# A nanobody against a FeoA-like domain

The starting design was a 124-residue nanobody modelled against a ferrous iron transporter FeoA-like domain-containing protein from Bacteroidota.

Target: MEATADLLLQGEKAKITGLEDGQFSQKLAEMGCVPGTEIIRLYQSSRGSCIAYRIDTYLLGLRKEEARMIKVMPFVPDPLPENTV

Starting nanobody: QVQLVESVGGLVQPGDSLRLSCAASGPTDSIGLVAWFRQVPGKEREFVSHILRDGSTAYADSVEGRFTISRDSAKRTVYLQMNTLAPEDTAAYYCAAWERLSPGDYWLFKLLSWGQGTLVTVSS

Co-folded model of the target and the binder:
Amino acid sequence: MEATADLLLQGEKAKITGLEDGQFSQKLAEMGCVPGTEIIRLYQSSRGSCIAYRIDTYLLGLRKEEARMIKVMPFVPDPLPENTV
Amino acid sequence: QVQLVESVGGLVQPGDSLRLSCAASGPTDSIGLVAWFRQVPGKEREFVSHILRDGSTAYADSVEGRFTISRDSAKRTVYLQMNTLAPEDTAAYYCAAWERLSPGDYWLFKLLSWGQGTLVTVSS
């Protein structure tokens, strides 16, 4: 299910699928927020206005409103084994 | 090139405290942010905490309230005070330095270097 980066949990990895149109989207693309790139939420803090993400060798700090502009597809966890020994 | 050296870690008991340090050398004026990450074997490095040049800090939810990051600018050293340690805190701890590439209310940082890592073991 497609989501936005502000909904990622701490440590959760996702693939960027697109950006919302707008003046900020060009800046996000320059920061490496482009479709096909992996993005990882570094922490899930309730106290700061800035949410930190890692994209390759970059750290990107966004407000929640800006993070909502990044469309993502979260990675699906492996299914549990049906025949546990 | 910026070089980072972590202090020696250790083996401690649950509930103990330990302070790690990360000493920077080289062209340290370029450092805009220092972060601590940790890694359990077989997993990706997990964010622990960071401190920006302006002194602002952030913590992963799993360590908030127990860990404190601080900086001594005169010594070019960042500290991670780890209190109330538990077995789940067992990991190799790495500091990393990052250069700020953008001004303003949001921030973009580029990795400068990682430290060599130091093992912290909390017995179970």
């Amino acid at each position: 299910m497609e989501a936005t980066a502000d909904l990622l949990l701490q440590g959760e990895k996702a693939k960027i699928t697109g950006l919302e149109d707008g003046q900020f989207s060009q800046k996000l693309a320059e920061m490496g927020c482009v479709p096909g790139t992996e993005i990882i939420r570094l922490y899930q803090s309730s106290r700061g206005s800035c949410i930190a993400y890692r994209i390759d060798t970059y750290l990107l700090g966004l407000r929640k409103e800006e993070a909502r502009m990044i469309k993502v597809m979260p990675f699906v966890p492996d299914p549990l084994p049906e025949n546990t020994v | 090139q910026v070089q980072l050296v972590e202090s020696v870690g250790g083996l401690v008991q649950p509930g103990d405290s330990l302070r790690l340090s990360c000493a920077a050398s080289g062209p340290t004026d370029s450092i805009g942010l220092v972060a601590w990450f940790r890694q359990v074997p077989g997993k990706e490095r997990e964010f622990v905490s960071h401190i920006l040049r302006d002194g602002s800090t952030a913590y992963a939810d799993s360590v908030e309230g127990r860990f404190t990051i601080s900086r001594d600018s005169a010594k070019r050293t960042v500290y991670l005070q780890m209190n109330t340690l538990a077995p789940e805190d067992t990991a190799a701890y790495y500091c990393a330095a990052w250069e700020r590439l953008s001004p303003g209310d949001y921030w973009l940082f580029k990795l400068l270097s990682w430290g060599q890592g130091t093992l912290v073991t909390v017995s179970s």

Numbering runs sequentially along each chain, without antibody conventions. All structures and binding effects were computed with a model, and none was measured.

The binder's CDR3 lay along the target's T57–G61 stretch, with W107, F109 and L111 making backbone hydrogen bonds to target G61, L59 and T57, respectively. Binder Y106 and L108 reached the helical target residue M31. In the framework, binder F47 rested on target L42 and Y43, while E44 and E64 formed salt bridges with target K13 and R47. This design served as the current lead, and every substitution was made in the binder.

## The CDR3 backbone pairing

Trial 1. For F109V+K110L, the model expected binding to fall sharply. F109 had paired with the backbone of target L59, and K110 had lain against target Y58. The variant could not be placed reliably, and neither substitution could be blamed alone.

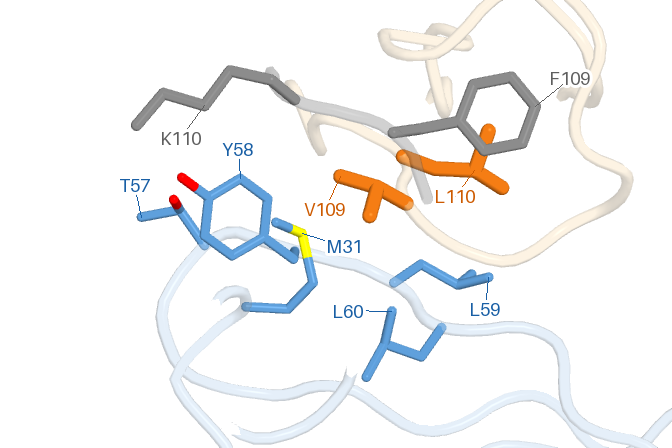
F109V+K110L near target T57, Y58 and L59, with old side chains gray, new ones orange and target residues blue. Each close-up shows one of several predicted models, with close polar atoms joined by dashes; the text counts only contacts that most of the models share.

Trial 2. The predicted affinity of F109T+L111S came out far behind the current lead. The original residues had hydrogen-bonded to target L59 and T57, and the variant had no dependable pose. Threonine and serine can make the same backbone bonds, so the loss of hydrophobic bulk may have mattered.

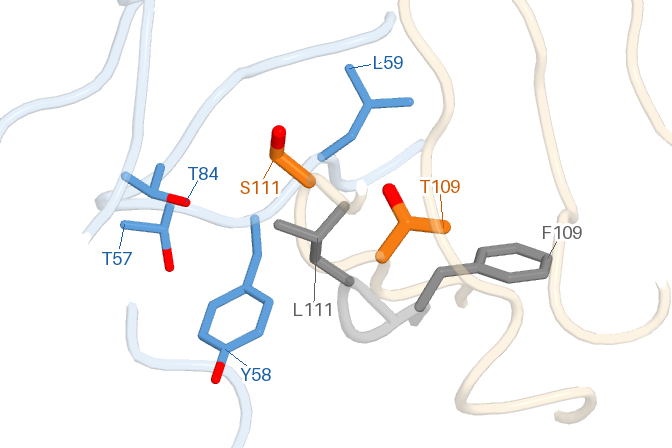
F109T+L111S beside target T57, Y58 and L59.

Trial 3. In this model, W107G+K110W appeared to leave the binder much worse at binding. W107 had covered target A52, L59, L60 and G61, and K110 had touched target Y58. No convincing pose emerged. Glycine removes a side chain and loosens the backbone, though the bulky W110 could also have interfered.

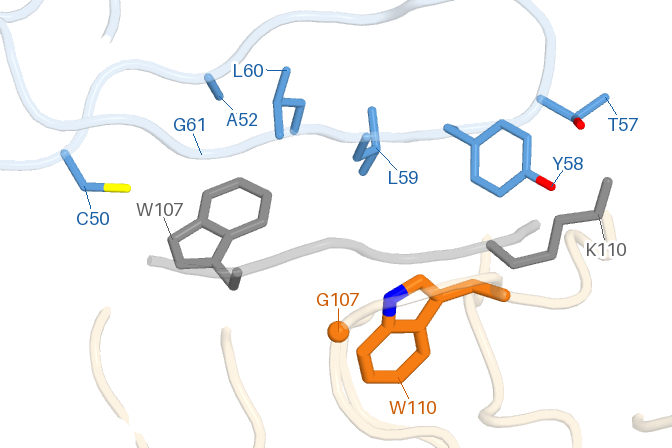
W107G+K110W, laid onto the earlier design's pose, near target A52 and Y58 through G61.

## CDR3 side chains and CDR2

Trial 4. With Y59H+L108I, binding was expected to hold. Binder position 59 went from grazing target Y43 to grazing target Q10. I108 kept target M31 and exchanged Y58 for K27 and L60, while binder F37 lost target L42 and binder Y106 lost M31. Position 108 seemed to tolerate a differently shaped hydrophobic residue.

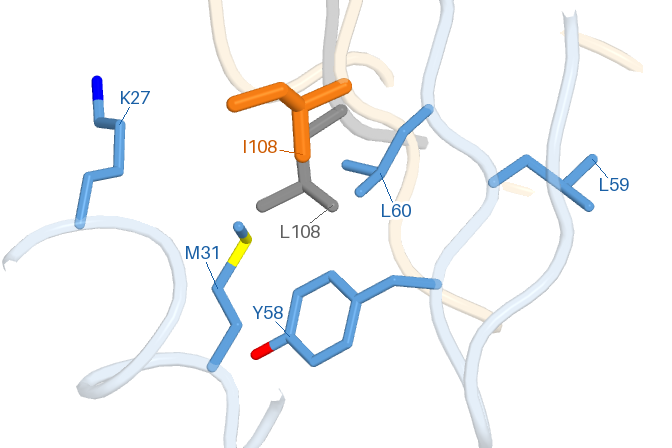
L108I among target K27, M31, Y58 and L60.

Trial 5. Against the current lead, L111Y came out behind in predicted affinity. Leucine had both leaned on target T57 and bonded to its backbone, whereas the tyrosine variant had no reliable pose. A rigid ring may have fitted this end of the pairing poorly.

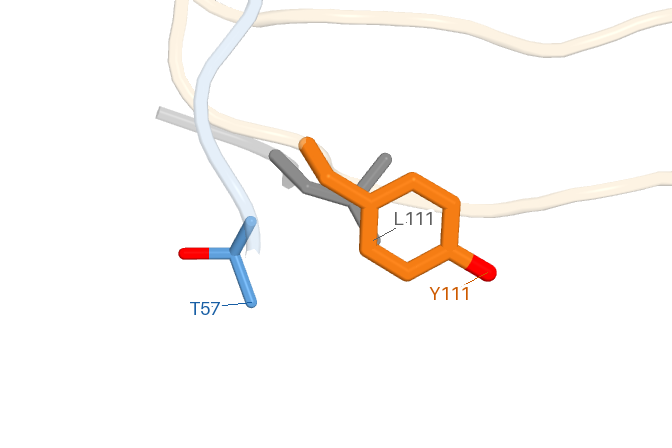
L111Y next to target T57.

Trial 6. D105E appeared to leave modelled binding no better or worse. Aspartate had made no lasting contact, and the longer glutamate only brushed target K27. Opposite charges often gain little at an exposed edge, which may have applied here.

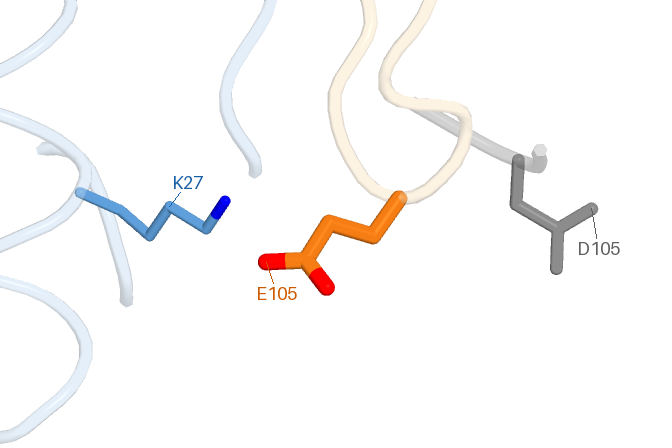
D105E near target K27, with the old binder laid onto the new pose.

Trial 7. For L111W, the model expected binding to fall. Leucine's hold on target T57 again gave way to an uncertain pose. Together with tyrosine, this suggested that large aromatics did not suit the position.

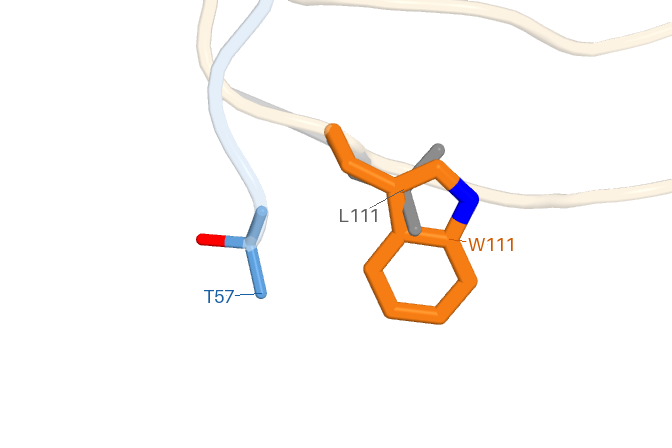
L111W next to target T57.

Trial 8. The computed affinity of Y59F+L101I came out about even with the current lead. Binder F59 gave up the faint touch on target Y43, and binder F37 lost target L42. I101 met target Y58 as leucine had, so either isomer seemed adequate there.

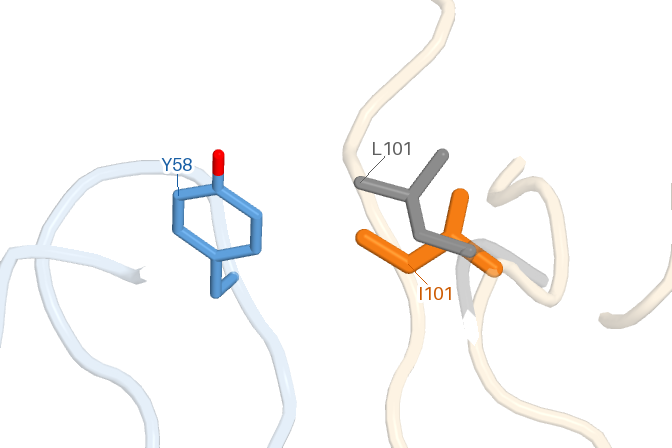
L101I beside target Y58.

Trial 9. In the model, Y59W+F109L left the binder worse at binding. Binder W59 reached target S46, and L109 kept the backbone bond to target L59. However, binder F37 and F47 both lost target L42, and binder W98 lost target T57. Those losses may have outweighed the new contact, but could not be assigned to one substitution.

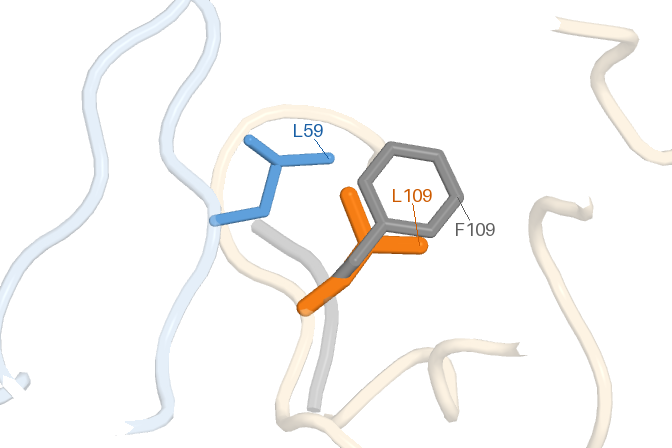
F109L beside target L59.

Trial 10. For F109P, predicted binding dropped steeply. Phenylalanine had paired with the backbone of target L59, and the variant had no trustworthy pose. Proline lacks an amide hydrogen and constrains the chain, so it probably disrupted the pairing.

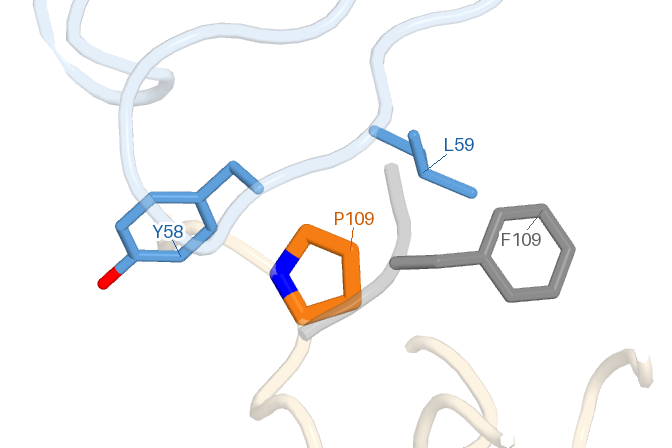
F109P, laid onto the earlier design's pose, near target Y58 and L59.

Trial 11. The Y59F+F109T variant trailed the current lead in predicted affinity. The original residues had grazed target Y43 and bonded to target L59, but the variant could not be placed with confidence. Y59F had been tolerated in trial 8, making threonine the likelier cause. The phenylalanine ring may have supported the loop's shape.

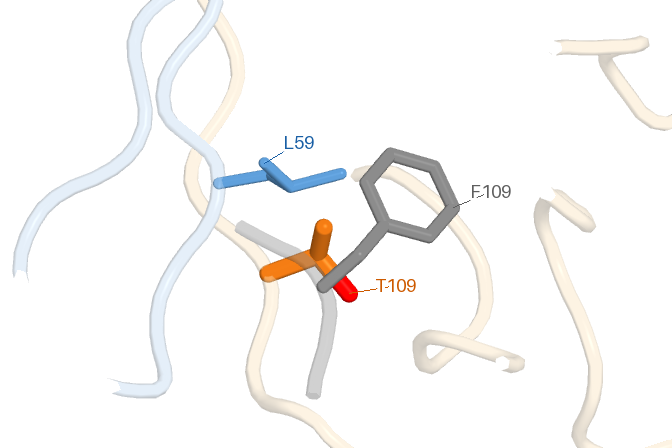
F109T beside target L59.

## The M31 pocket and its surroundings

Trial 12. In this model, A58E+L108Y appeared to make the binder better at binding. Binder E58 rested on target Y43, as alanine had. Y108 kept leucine's contacts with target M31 and Y58, added L60 and hydrogen-bonded to the M31 backbone. Binder F37 lost target L42, and binder Y106 lost M31. A hydroxyl-bearing ring plausibly suited this hydrophobic pocket with its accessible backbone, although glutamate may have contributed too. Both substitutions were carried into the new lead.

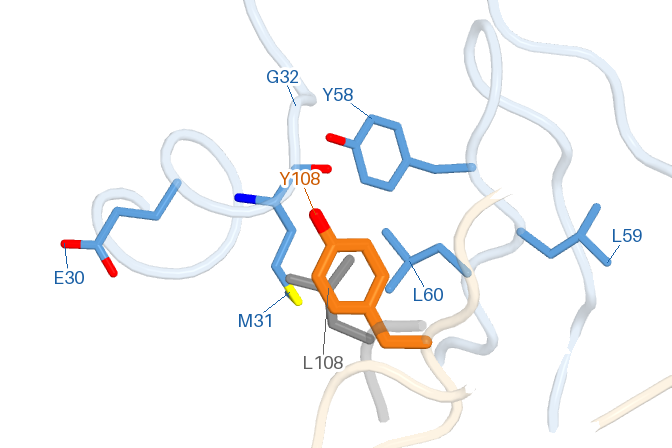
L108Y among target M31, Y58 and L60.

Trial 13. For W107L, the model expected binding to hold. Leucine kept the packing and backbone bond at target G61 but lost target L59 and L60. Binder E58 gained target S45, while Y108 lost its hydrogen bond to target M31. The backbone pairing at position 107 may have mattered more than the full tryptophan ring.

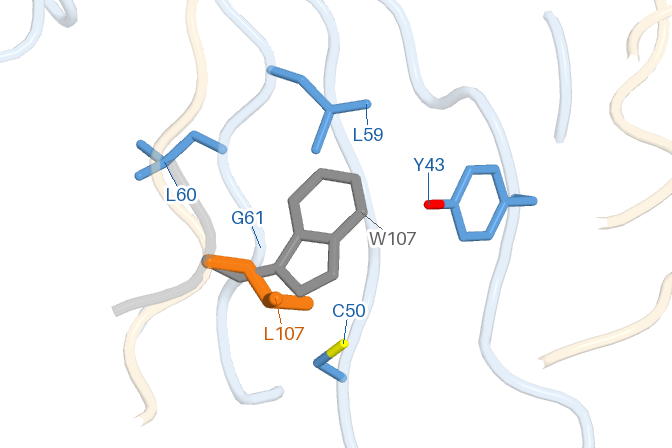
W107L near target L59, L60 and G61.

Trial 14. The predicted affinity of Y108F+L111F came out behind the current lead. F108 kept the packing but could not hydrogen-bond to target M31, and F111 retained both interactions with target T57. The pose shifted: binder W107 traded target L59 and L60 for C50, binder E44 lost its packing on target K13, and binder Y106 regained M31. The missing hydroxyl, another aromatic at 111, or both could have been responsible.

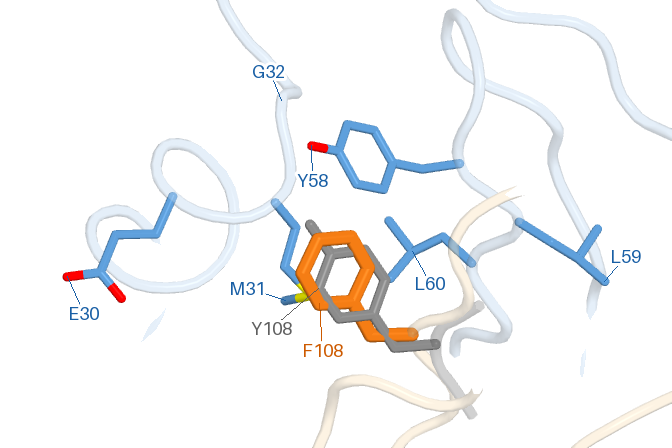
Y108F among target M31, Y58 and L60.

## CDR2 and the flanks of CDR3

Trial 15. L52E appeared to improve modelled binding and was carried forward. Neither leucine nor glutamate touched the target steadily, and the only gain was binder Y106 returning to target M31. The contacts did not clearly explain the result, though longer-range attraction to target R47 was possible.

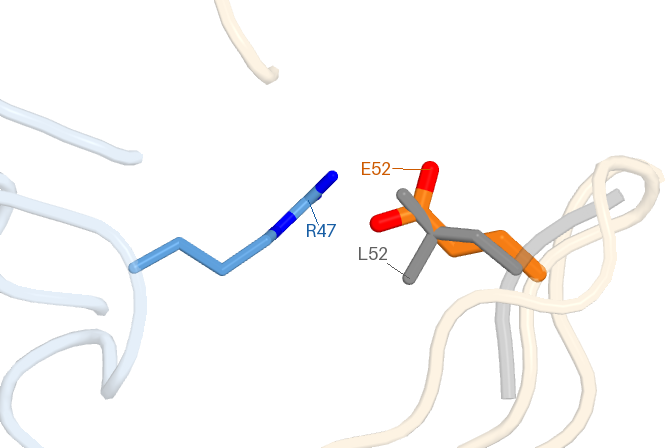
L52E near target R47.

Trial 16. With Y106Q, binding was expected to stay level. Tyrosine had lain against target K27, M31 and E66 and hydrogen-bonded to E66. Glutamine kept M31 and bonded instead to target K27 and the G61 backbone. The new polar contacts apparently compensated for the ring, and the current lead retained tyrosine.

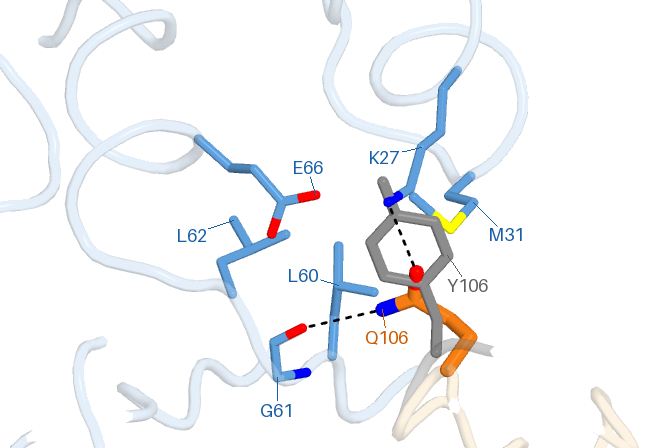
Y106Q near target K27, M31, G61 and E66.

Trial 17. Set against the current lead, H50V+W98Y came out ahead in predicted affinity, and both substitutions were kept. Binder V50 stayed on target Y43 without histidine's hydrogen bond. Binder Y98 kept target L59 but not Y58, and binder Y106 lost its bond to target E66. These losses did not explain the gain. Smaller side chains may have eased the fit, but neither was tested alone.

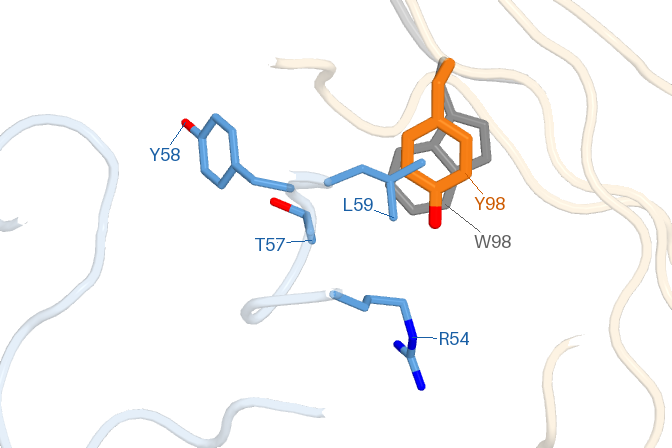
W98Y near target R54, Y58 and L59.

## The resulting complex

The best design carried H50V+L52E+A58E+W98Y+L108Y. It had a confidently modelled interface and was predicted to bind far better than the start. In this complex, binder E58 also hydrogen-bonded to target S46.

Final nanobody: QVQLVESVGGLVQPGDSLRLSCAASGPTDSIGLVAWFRQVPGKEREFVSVIERDGSTEYADSVEGRFTISRDSAKRTVYLQMNTLAPEDTAAYYCAAYERLSPGDYWYFKLLSWGQGTLVTVSS

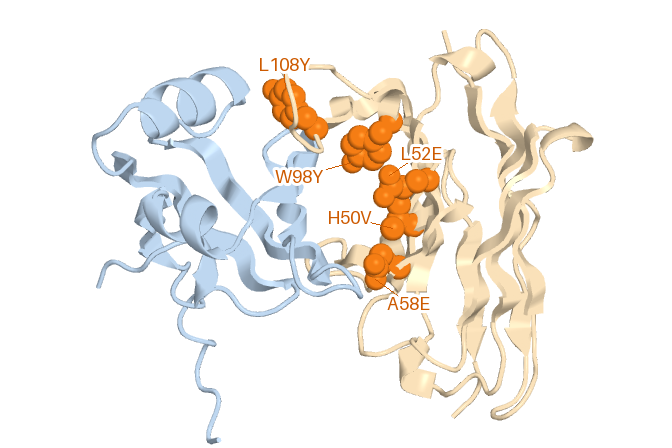
The whole final complex, with the target pale blue, the binder pale orange and side chains that differ from the start as orange spheres.

## What this target wants from a binder

The predictions favored a CDR3 whose positions 107, 109 and 111 paired with the backbone of target G61, L59 and T57. Position 107 accepted tryptophan or leucine, while phenylalanine at 109 and leucine at 111 were never bettered. Tyrosine at 108 appeared to suit the target's M31, Y58 and L60 pocket, supplying both packing and a hydrogen bond. Position 106 accepted tyrosine or glutamine, and 101 leucine or isoleucine.

Around that core, the model favored glutamate at binder 52 and, as partners in paired substitutions, glutamate at 58 and valine at 50 beside target Y43, and tyrosine at 98 on target L59. Binder F47 and E44 supplied framework contacts with target Y43 and K13.

The predictions argued most clearly against proline at 109 and large aromatics at 111. Smaller residues at 109, serine at 111, glycine at 107 and replacements of K110 also warranted caution, although each was tested only alongside another substitution.